Mutations in a nanobody designed against a bacterial Trp-rich protein

The target was a bacterial Trp-rich protein of the TIGR02450 family, possibly a single domain of it.

Target sequence: MIHRKKLLRSKWTAINPQNKEKHFIVTQCFKEKGDKIKTVKLEAVYSKKSSFIEWSELQDNEKWLQGWQ

Starting nanobody, numbered sequentially along the chain: QVQLVESGGGSVQAGGSLRLSCAASGRTSSLRLMAWFRQAPGKERENVAVILWRSGFAYYAESVKGRFTISRDNAKNTVYLQMNSLKPEDTAVYYCAATDKLGPGDHEESFYDYWGQGTQVTVSS

Modelled complex:
Amino acid sequence: MIHRKKLLRSKWTAINPQNKEKHFIVTQCFKEKGDKIKTVKLEAVYSKKSSFIEWSELQDNEKWLQGWQ
Amino acid sequence: QVQLVESGGGSVQAGGSLRLSCAASGRTSSLRLMAWFRQAPGKERENVAVILWRSGFAYYAESVKGRFTISRDNAKNTVYLQMNSLKPEDTAVYYCAATDKLGPGDHEESFYDYWGQGTQVTVSS
Repeated sequence: MIHRKKLLRSKWTAINPQNKEKHFIVTQCFKEKGDKIKTVKLEAVYSKKSSFIEWSELQDNEKWLQGWQ
Repeated sequence: QVQLVESGGGSVQAGGSLRLSCAASGRTSSLRLMAWFRQAPGKERENVAVILWRSGFAYYAESVKGRFTISRDNAKNTVYLQMNSLKPEDTAVYYCAATDKLGPGDHEESFYDYWGQGTQVTVSS
């Protein structure tokens, strides 16, 4: 689990990439009341397209790996 | 089921402004994202903006950044698109879309399950 202060600009790899989008970077983090991060904005390195994902989904190591792998 | 109805389209001169509305009804409690897309004649439907339904955070296509603002009113189950500094190339049918999913590819039309019928925006020079 990555520390929340290092989540912004962190790098991620989708285990099952869609549309050739395998590598991502977190570009925004959205906190709810009590400093708990709920949602992040990802940017795909290949396309530079953004998307929203739940932090809990990004922590699922069956779907995501930390780092560009 | 979710029903989406767009309104607010029309004709405006270049440099003008319009505000589109998209009213959602039905089983809206599961919605995660709403988005605006547009389709110009002879072109593919393209994403304009995406908004997180619950929090209101959003992102935009590069071609509209700084000119368009997506927002929401959860009490009215309605999303808005404020379009300022309109250009002739903004002429298109604008569609509202919604989904109960989050994930990569939410700029793609295939990501969205529910669609409005569209509203025409025409910008004359």

All structures and binding effects were computed rather than measured, and may be mistaken.

1. T99S, in the nanobody's CDR3, caused a large predicted loss. T99 had no steady contact with the target, yet removing its methyl group left the complex without a reliable model. The contacts did not explain this, although the threonine may have supported the loop's shape.

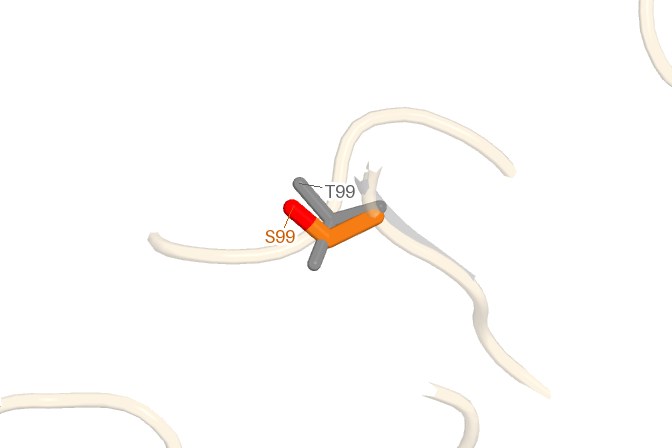
T99S laid onto the earlier pose, with no target residue near enough to draw; close-ups show old side chains in gray, new ones in orange and target residues in blue. Here and below, any dashes link polar atoms that lie close in one sampled model; the text goes by what most predictions agree on, which may be fewer bonds.

2. H107R, also in CDR3, underperformed in silico. The histidine had rested against target K49, whereas the arginine design could not be placed with confidence, leaving the cause unclear. The starting sequence remained the working design.

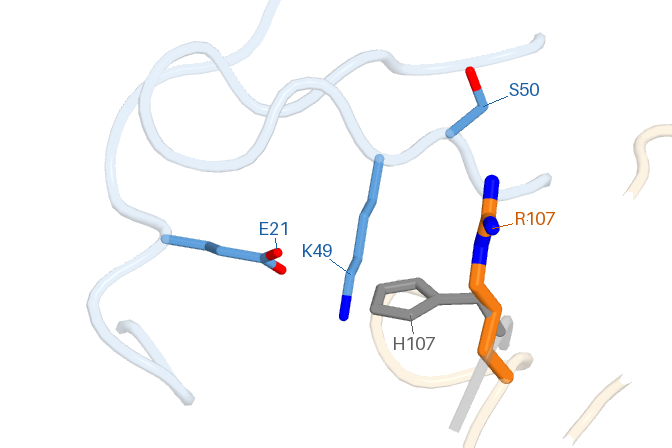
H107R with target E21, K49 and S50.

3. With D106T in CDR3, predicted binding was essentially unchanged, and the mutation was not kept. Like aspartate, threonine lay against target S51 and hydrogen-bonded to the backbone of target F52. The nanobody backbone at 105 and 106 gained hydrogen bonds to S51, while its P104 lost contact with target F24. The negative charge appeared dispensable.

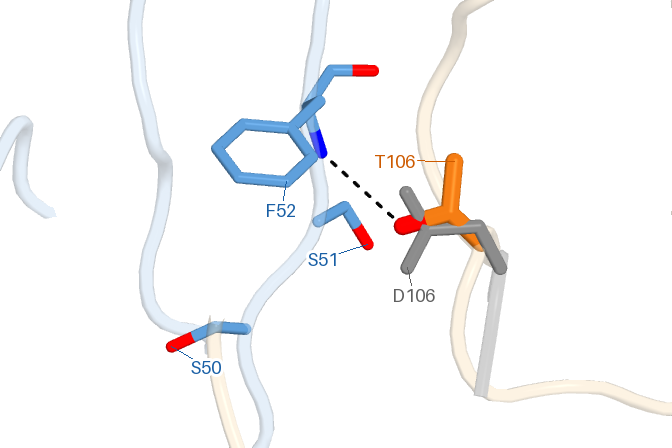
D106T with target S50, S51 and F52.

4. D106N was predicted to weaken binding. Asparagine preserved the contacts with target S51 and F52 and brought the same new backbone hydrogen bonds as threonine. The contacts therefore did not account for the loss, and D106 stayed.

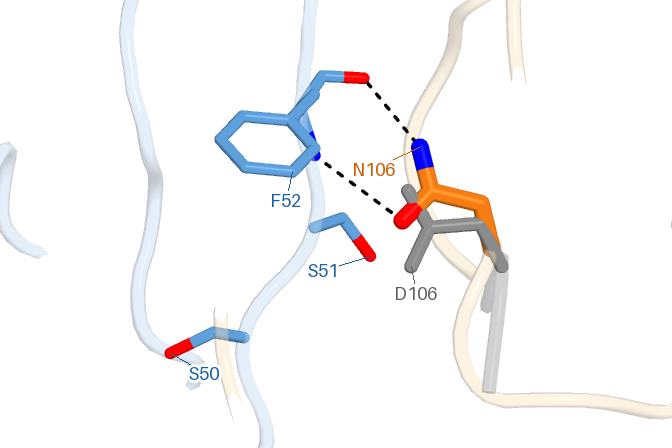
D106N with target S50, S51 and F52.

5. The modelled interaction got weaker with L52V in CDR2. Leucine had touched target F30, T39 and F52, but the shorter valine reached only F52. It probably gave up contact without offering anything in return.

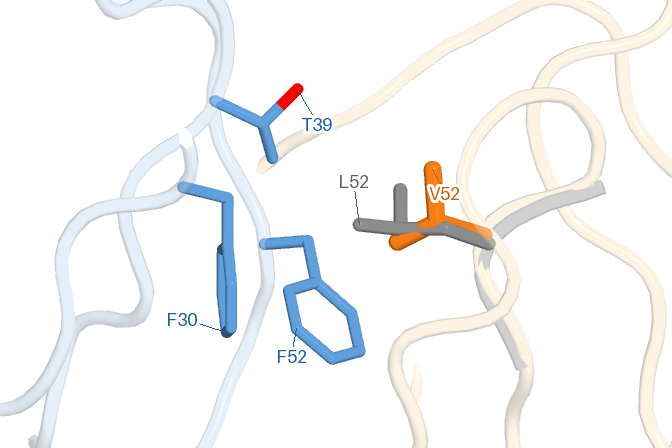
L52V with target F30, T39 and F52.

6. L33E, in CDR1, was predicted to weaken binding greatly. Leucine had lain against target F52, and no dependable binding mode emerged with glutamate. Burying a carboxylate beside an aromatic ring, with no polar partner, was a plausible cause.

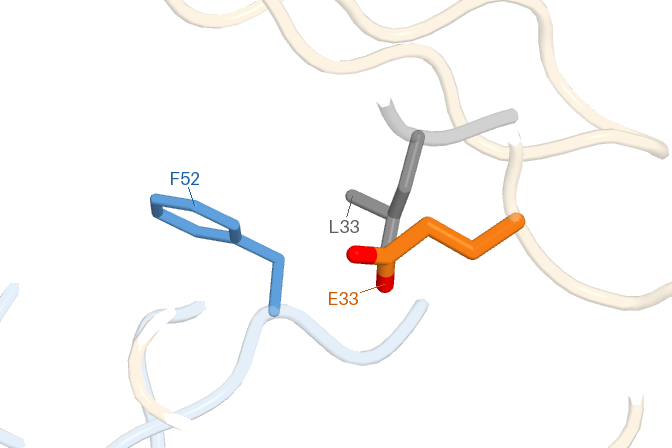
L33E with target F52.

7. R32H+L52V+L102V+G103L, spanning all three CDRs, underperformed badly in silico. In the working design, R32 formed a salt bridge with target E54, L102 covered target F52, I53 and E54, and G103 paired backbone to backbone with F52. The mutant had no trustworthy placement. L52V had already been unfavorable alone, but the shares of the other mutations could not be separated.

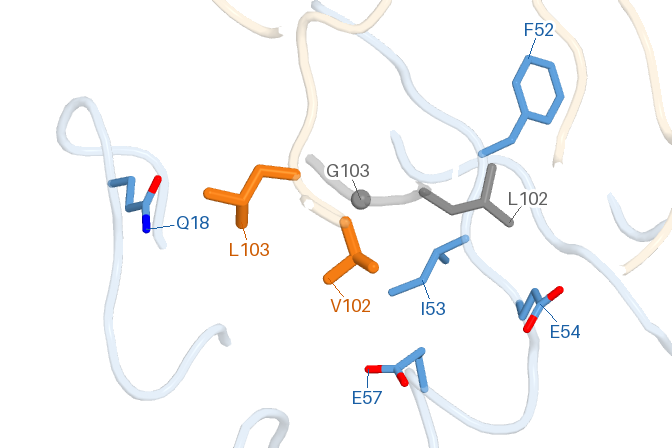
L102V+G103L with target Q18, F52, I53, E54 and E57.

8. R54K+Y59H+P104R+H107R, in CDR2 and CDR3, gave a predicted gain and became the working design. Position 54 still had no steady contact. H59 kept the tyrosine's hydrogen bond to the backbone of target S50 and its packing on S50 and F52, while exchanging target K41 for S51. R104, like proline, lay against target F24 and W64. R107 stayed on target K49 and added a salt bridge to target E21 and a hydrogen bond to the S50 backbone. Elsewhere, nanobody R32 paired with target E32, and the backbone of nanobody A58 bonded to K41. No single mutation could be credited, particularly as H107R had underperformed alone.

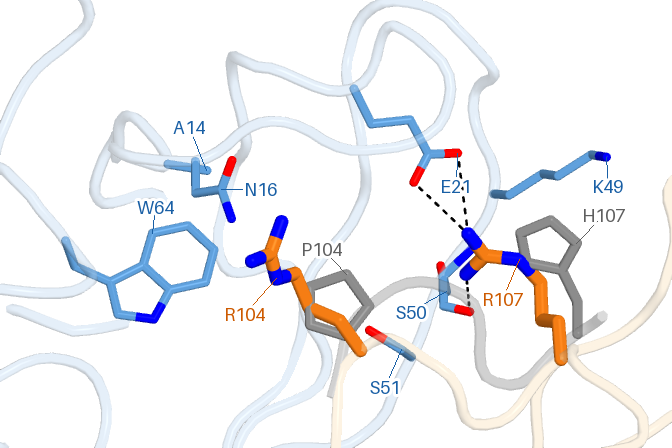
P104R+H107R with target A14, N16, E21, K49, S50, S51 and W64.

9. Predicted binding was far weaker with F57M+L102Y+G103T+R107Q. These mutations replaced the CDR2 ring that met target F30, the CDR3 leucine and glycine along target F52, and the arginine paired with target E21. No convincing complex resulted. Crowding at the backbone pairing with F52 was one possible cause among several.

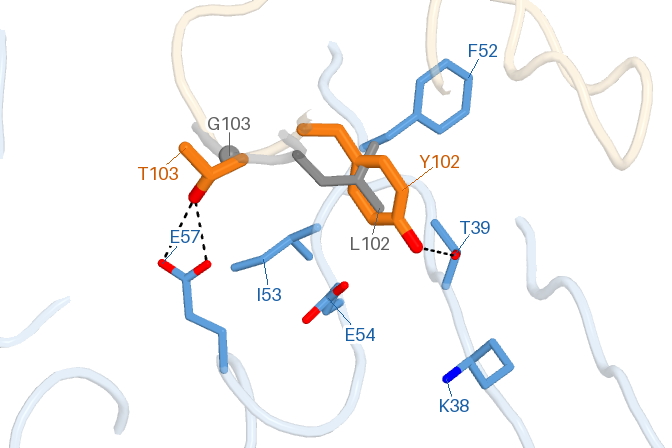
L102Y+G103T with target K38, T39, F52, I53, E54 and E57.

10. H59Y+T99S+R104A+R107D produced a large predicted loss. Its position on the target was uncertain, but alanine offered little to cover target F24 and W64, and aspartate would put a negative charge near target E21. T99S had been very damaging alone, however, and might have sufficed.

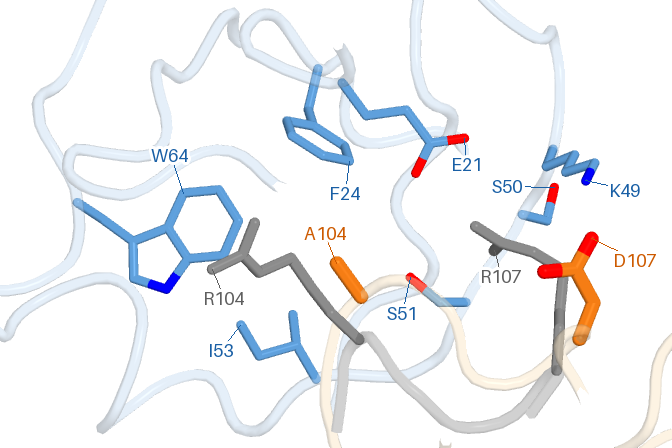
R104A+R107D with target E21, F24, K49, S50, S51, I53 and W64.

11. E108Y, in CDR3, left the modelled interaction about as strong as before. Glutamate had only grazed target N19, whereas tyrosine hydrogen-bonded to it. Meanwhile, nanobody R107 lost its bond to the target S50 backbone and sat close to the like charge of target K49. These effects may have cancelled, and E108 was retained.

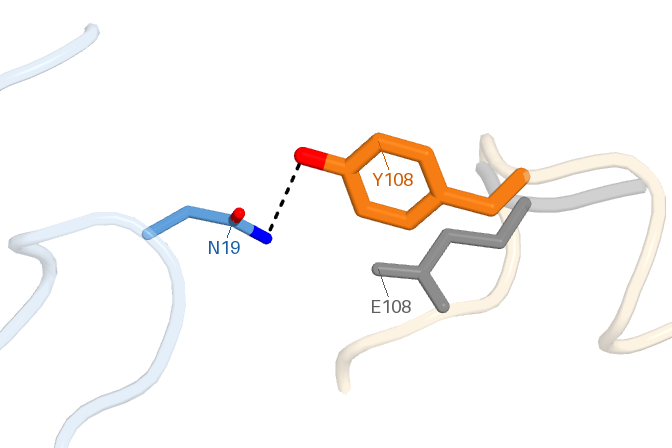
E108Y with target N19.

12. R32H+L52M+F57Y+D106N, across the three CDRs, was predicted to weaken binding sharply, and yielded no reliable model. Histidine, shorter and mostly neutral, was unlikely to sustain the salt bridges from R32 to target E32 and E54. Both CDR2 residues touching target F30 also changed, and D106N had been unfavorable alone, so the cause remained unresolved.

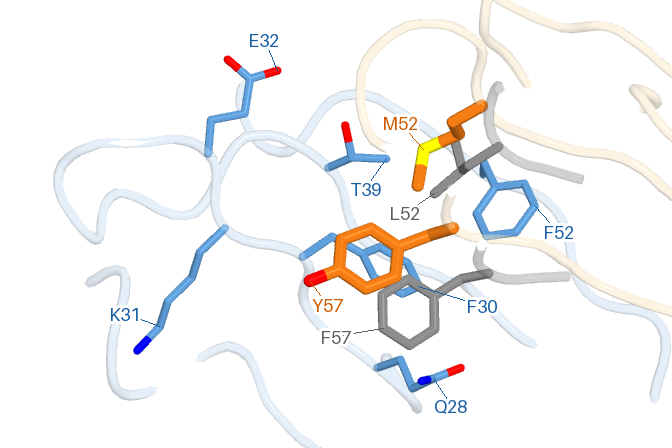
L52M+F57Y with target Q28, F30, K31, E32, T39 and F52.

13. R107A made no appreciable difference to predicted binding and was not adopted. Alanine gave up the salt bridge to target E21, the packing on target K49 and the bond to the target S50 backbone. These interactions apparently added little net benefit, perhaps because exposed polar contacts compete with water.

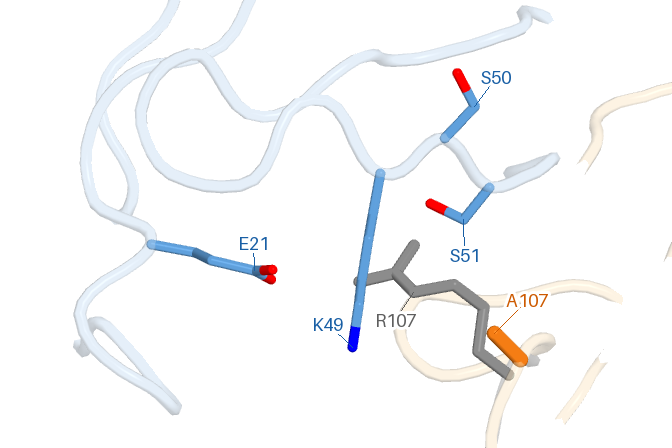
R107A with target E21, K49, S50 and S51.

14. The modelled interaction got much weaker with H59S+L102F+G103W+E108L, in CDR2 and CDR3. Serine offered less surface to target S50, S51 and F52, while bulky rings replaced the leucine and glycine that ran along F52. The design could not be confidently docked. Every design that altered G103 had fared very poorly, but each had also changed L102 and other residues.

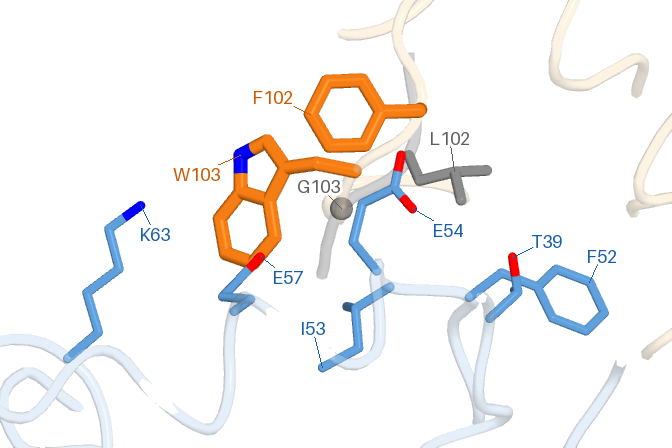
L102F+G103W laid onto the earlier pose, with target T39, F52, I53, E54, E57 and K63.

15. W53I, in CDR2, outperformed the working design in silico and replaced it. Neither tryptophan nor isoleucine made steady contact with the target. However, the neighboring K54 and S55 now lay against target F30, and K54 formed a salt bridge with target E32. Removing the large ring probably let the loop settle closer.

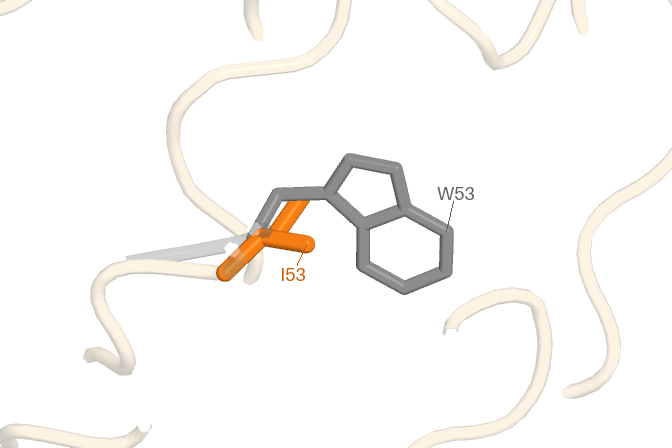
W53I, with no target residue near enough to draw.

16. A large predicted loss followed L52Y in CDR2. Leucine had fitted among target F30, T39 and F52, but the tyrosine design found no credible binding mode. The ring was probably too bulky for that space.

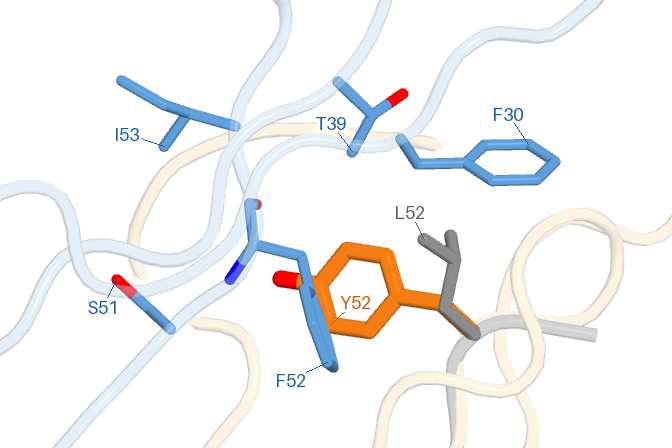
L52Y laid onto the earlier pose, with target F30, T39, S51, F52 and I53.

17. S55N+F57L+L102A+R104L, in CDR2 and CDR3, made predicted binding much weaker. N55 still touched target F30, and L104 still met target F24 and W64. In contrast, position 57 lost target Q28 and F30, keeping only F52, and position 102 lost target T39, F52 and I53, keeping only E54. New hydrogen bonds from nanobody R32 to T39 and from nanobody D106 to target S51 did not compensate. Reduced packing at 57 and 102 was the likeliest explanation, although neither mutation was tested alone.

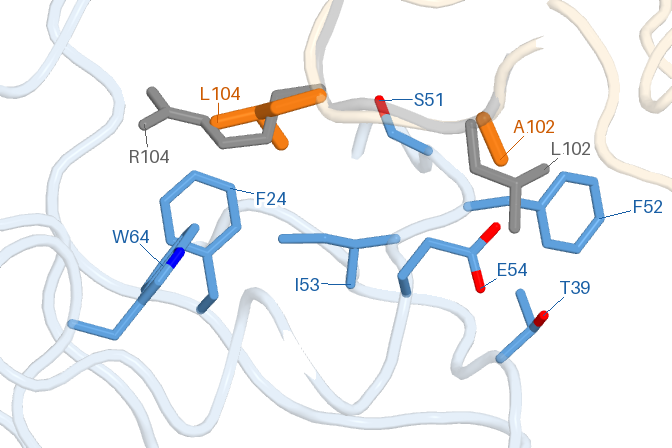
L102A+R104L with target F24, T39, S51, F52, I53, E54 and W64.

18. L52D, in CDR2, was predicted to strengthen binding and was carried forward. Aspartate lost the leucine's contact with target F30, but stayed against target T39 and F52 and hydrogen-bonded to T39. Nanobody R32 also bonded to T39, and nanobody F57 reached target C29. Valine had likewise lost F30 but supplied no polar partner, and tyrosine was much larger, suggesting that the site suited a compact hydrogen-bond acceptor.

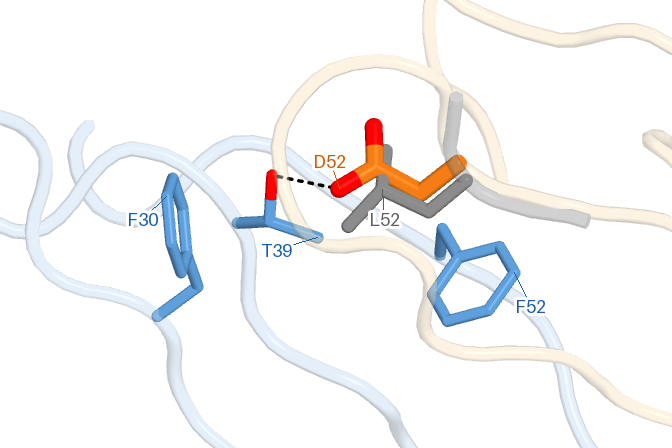
L52D with target F30, T39 and F52.

The best design overall carried L52D+W53I+R54K+Y59H+P104R+H107R. It far outperformed the starting nanobody in silico, although confidence in its modelled interface was only moderate.

Final sequence: QVQLVESGGGSVQAGGSLRLSCAASGRTSSLRLMAWFRQAPGKERENVAVIDIKSGFAHYAESVKGRFTISRDNAKNTVYLQMNSLKPEDTAVYYCAATDKLGRGDREESFYDYWGQGTQVTVSS

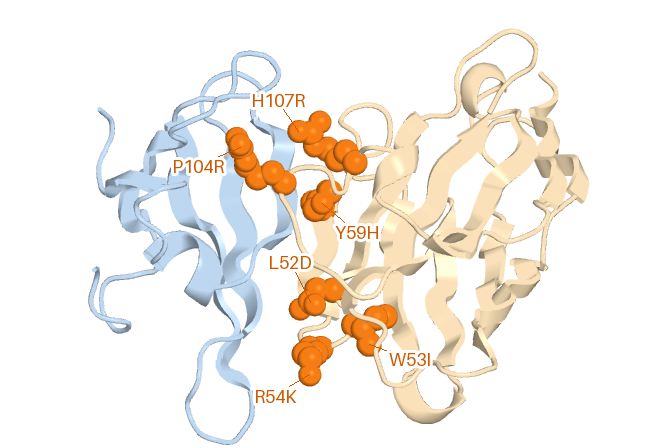
The whole final complex, with the target in pale blue, the nanobody in pale orange and side chains that differ from the start as orange spheres.

The predictions favored a binder built around target F52, with nanobody L33, V50, D52, F57, H59 and L102 against it, and G103 and D106 bonded to its backbone. They favored a hydrophobic residue at 33, a short acceptor for target T39 at 52, and isoleucine over tryptophan at 53, apparently letting K54 and S55 reach target F30 and K54 pair with target E32. Position 106 accepted aspartate or threonine, whereas the arginine at 107 and the glutamate at 108 were replaceable.

Evidence from combined mutations, which was less direct, supported arginine at 32 for target E54, phenylalanine at 57 for target F30, leucine at 102 and glycine at 103. Histidine at 59 and arginine at 104, the latter against target F24 and W64, were part of a predicted gain but were never isolated. The predictions disfavored glutamate at 33, valine or tyrosine at 52, asparagine at 106, and serine at 99, even though T99 had made no steady contact with the target.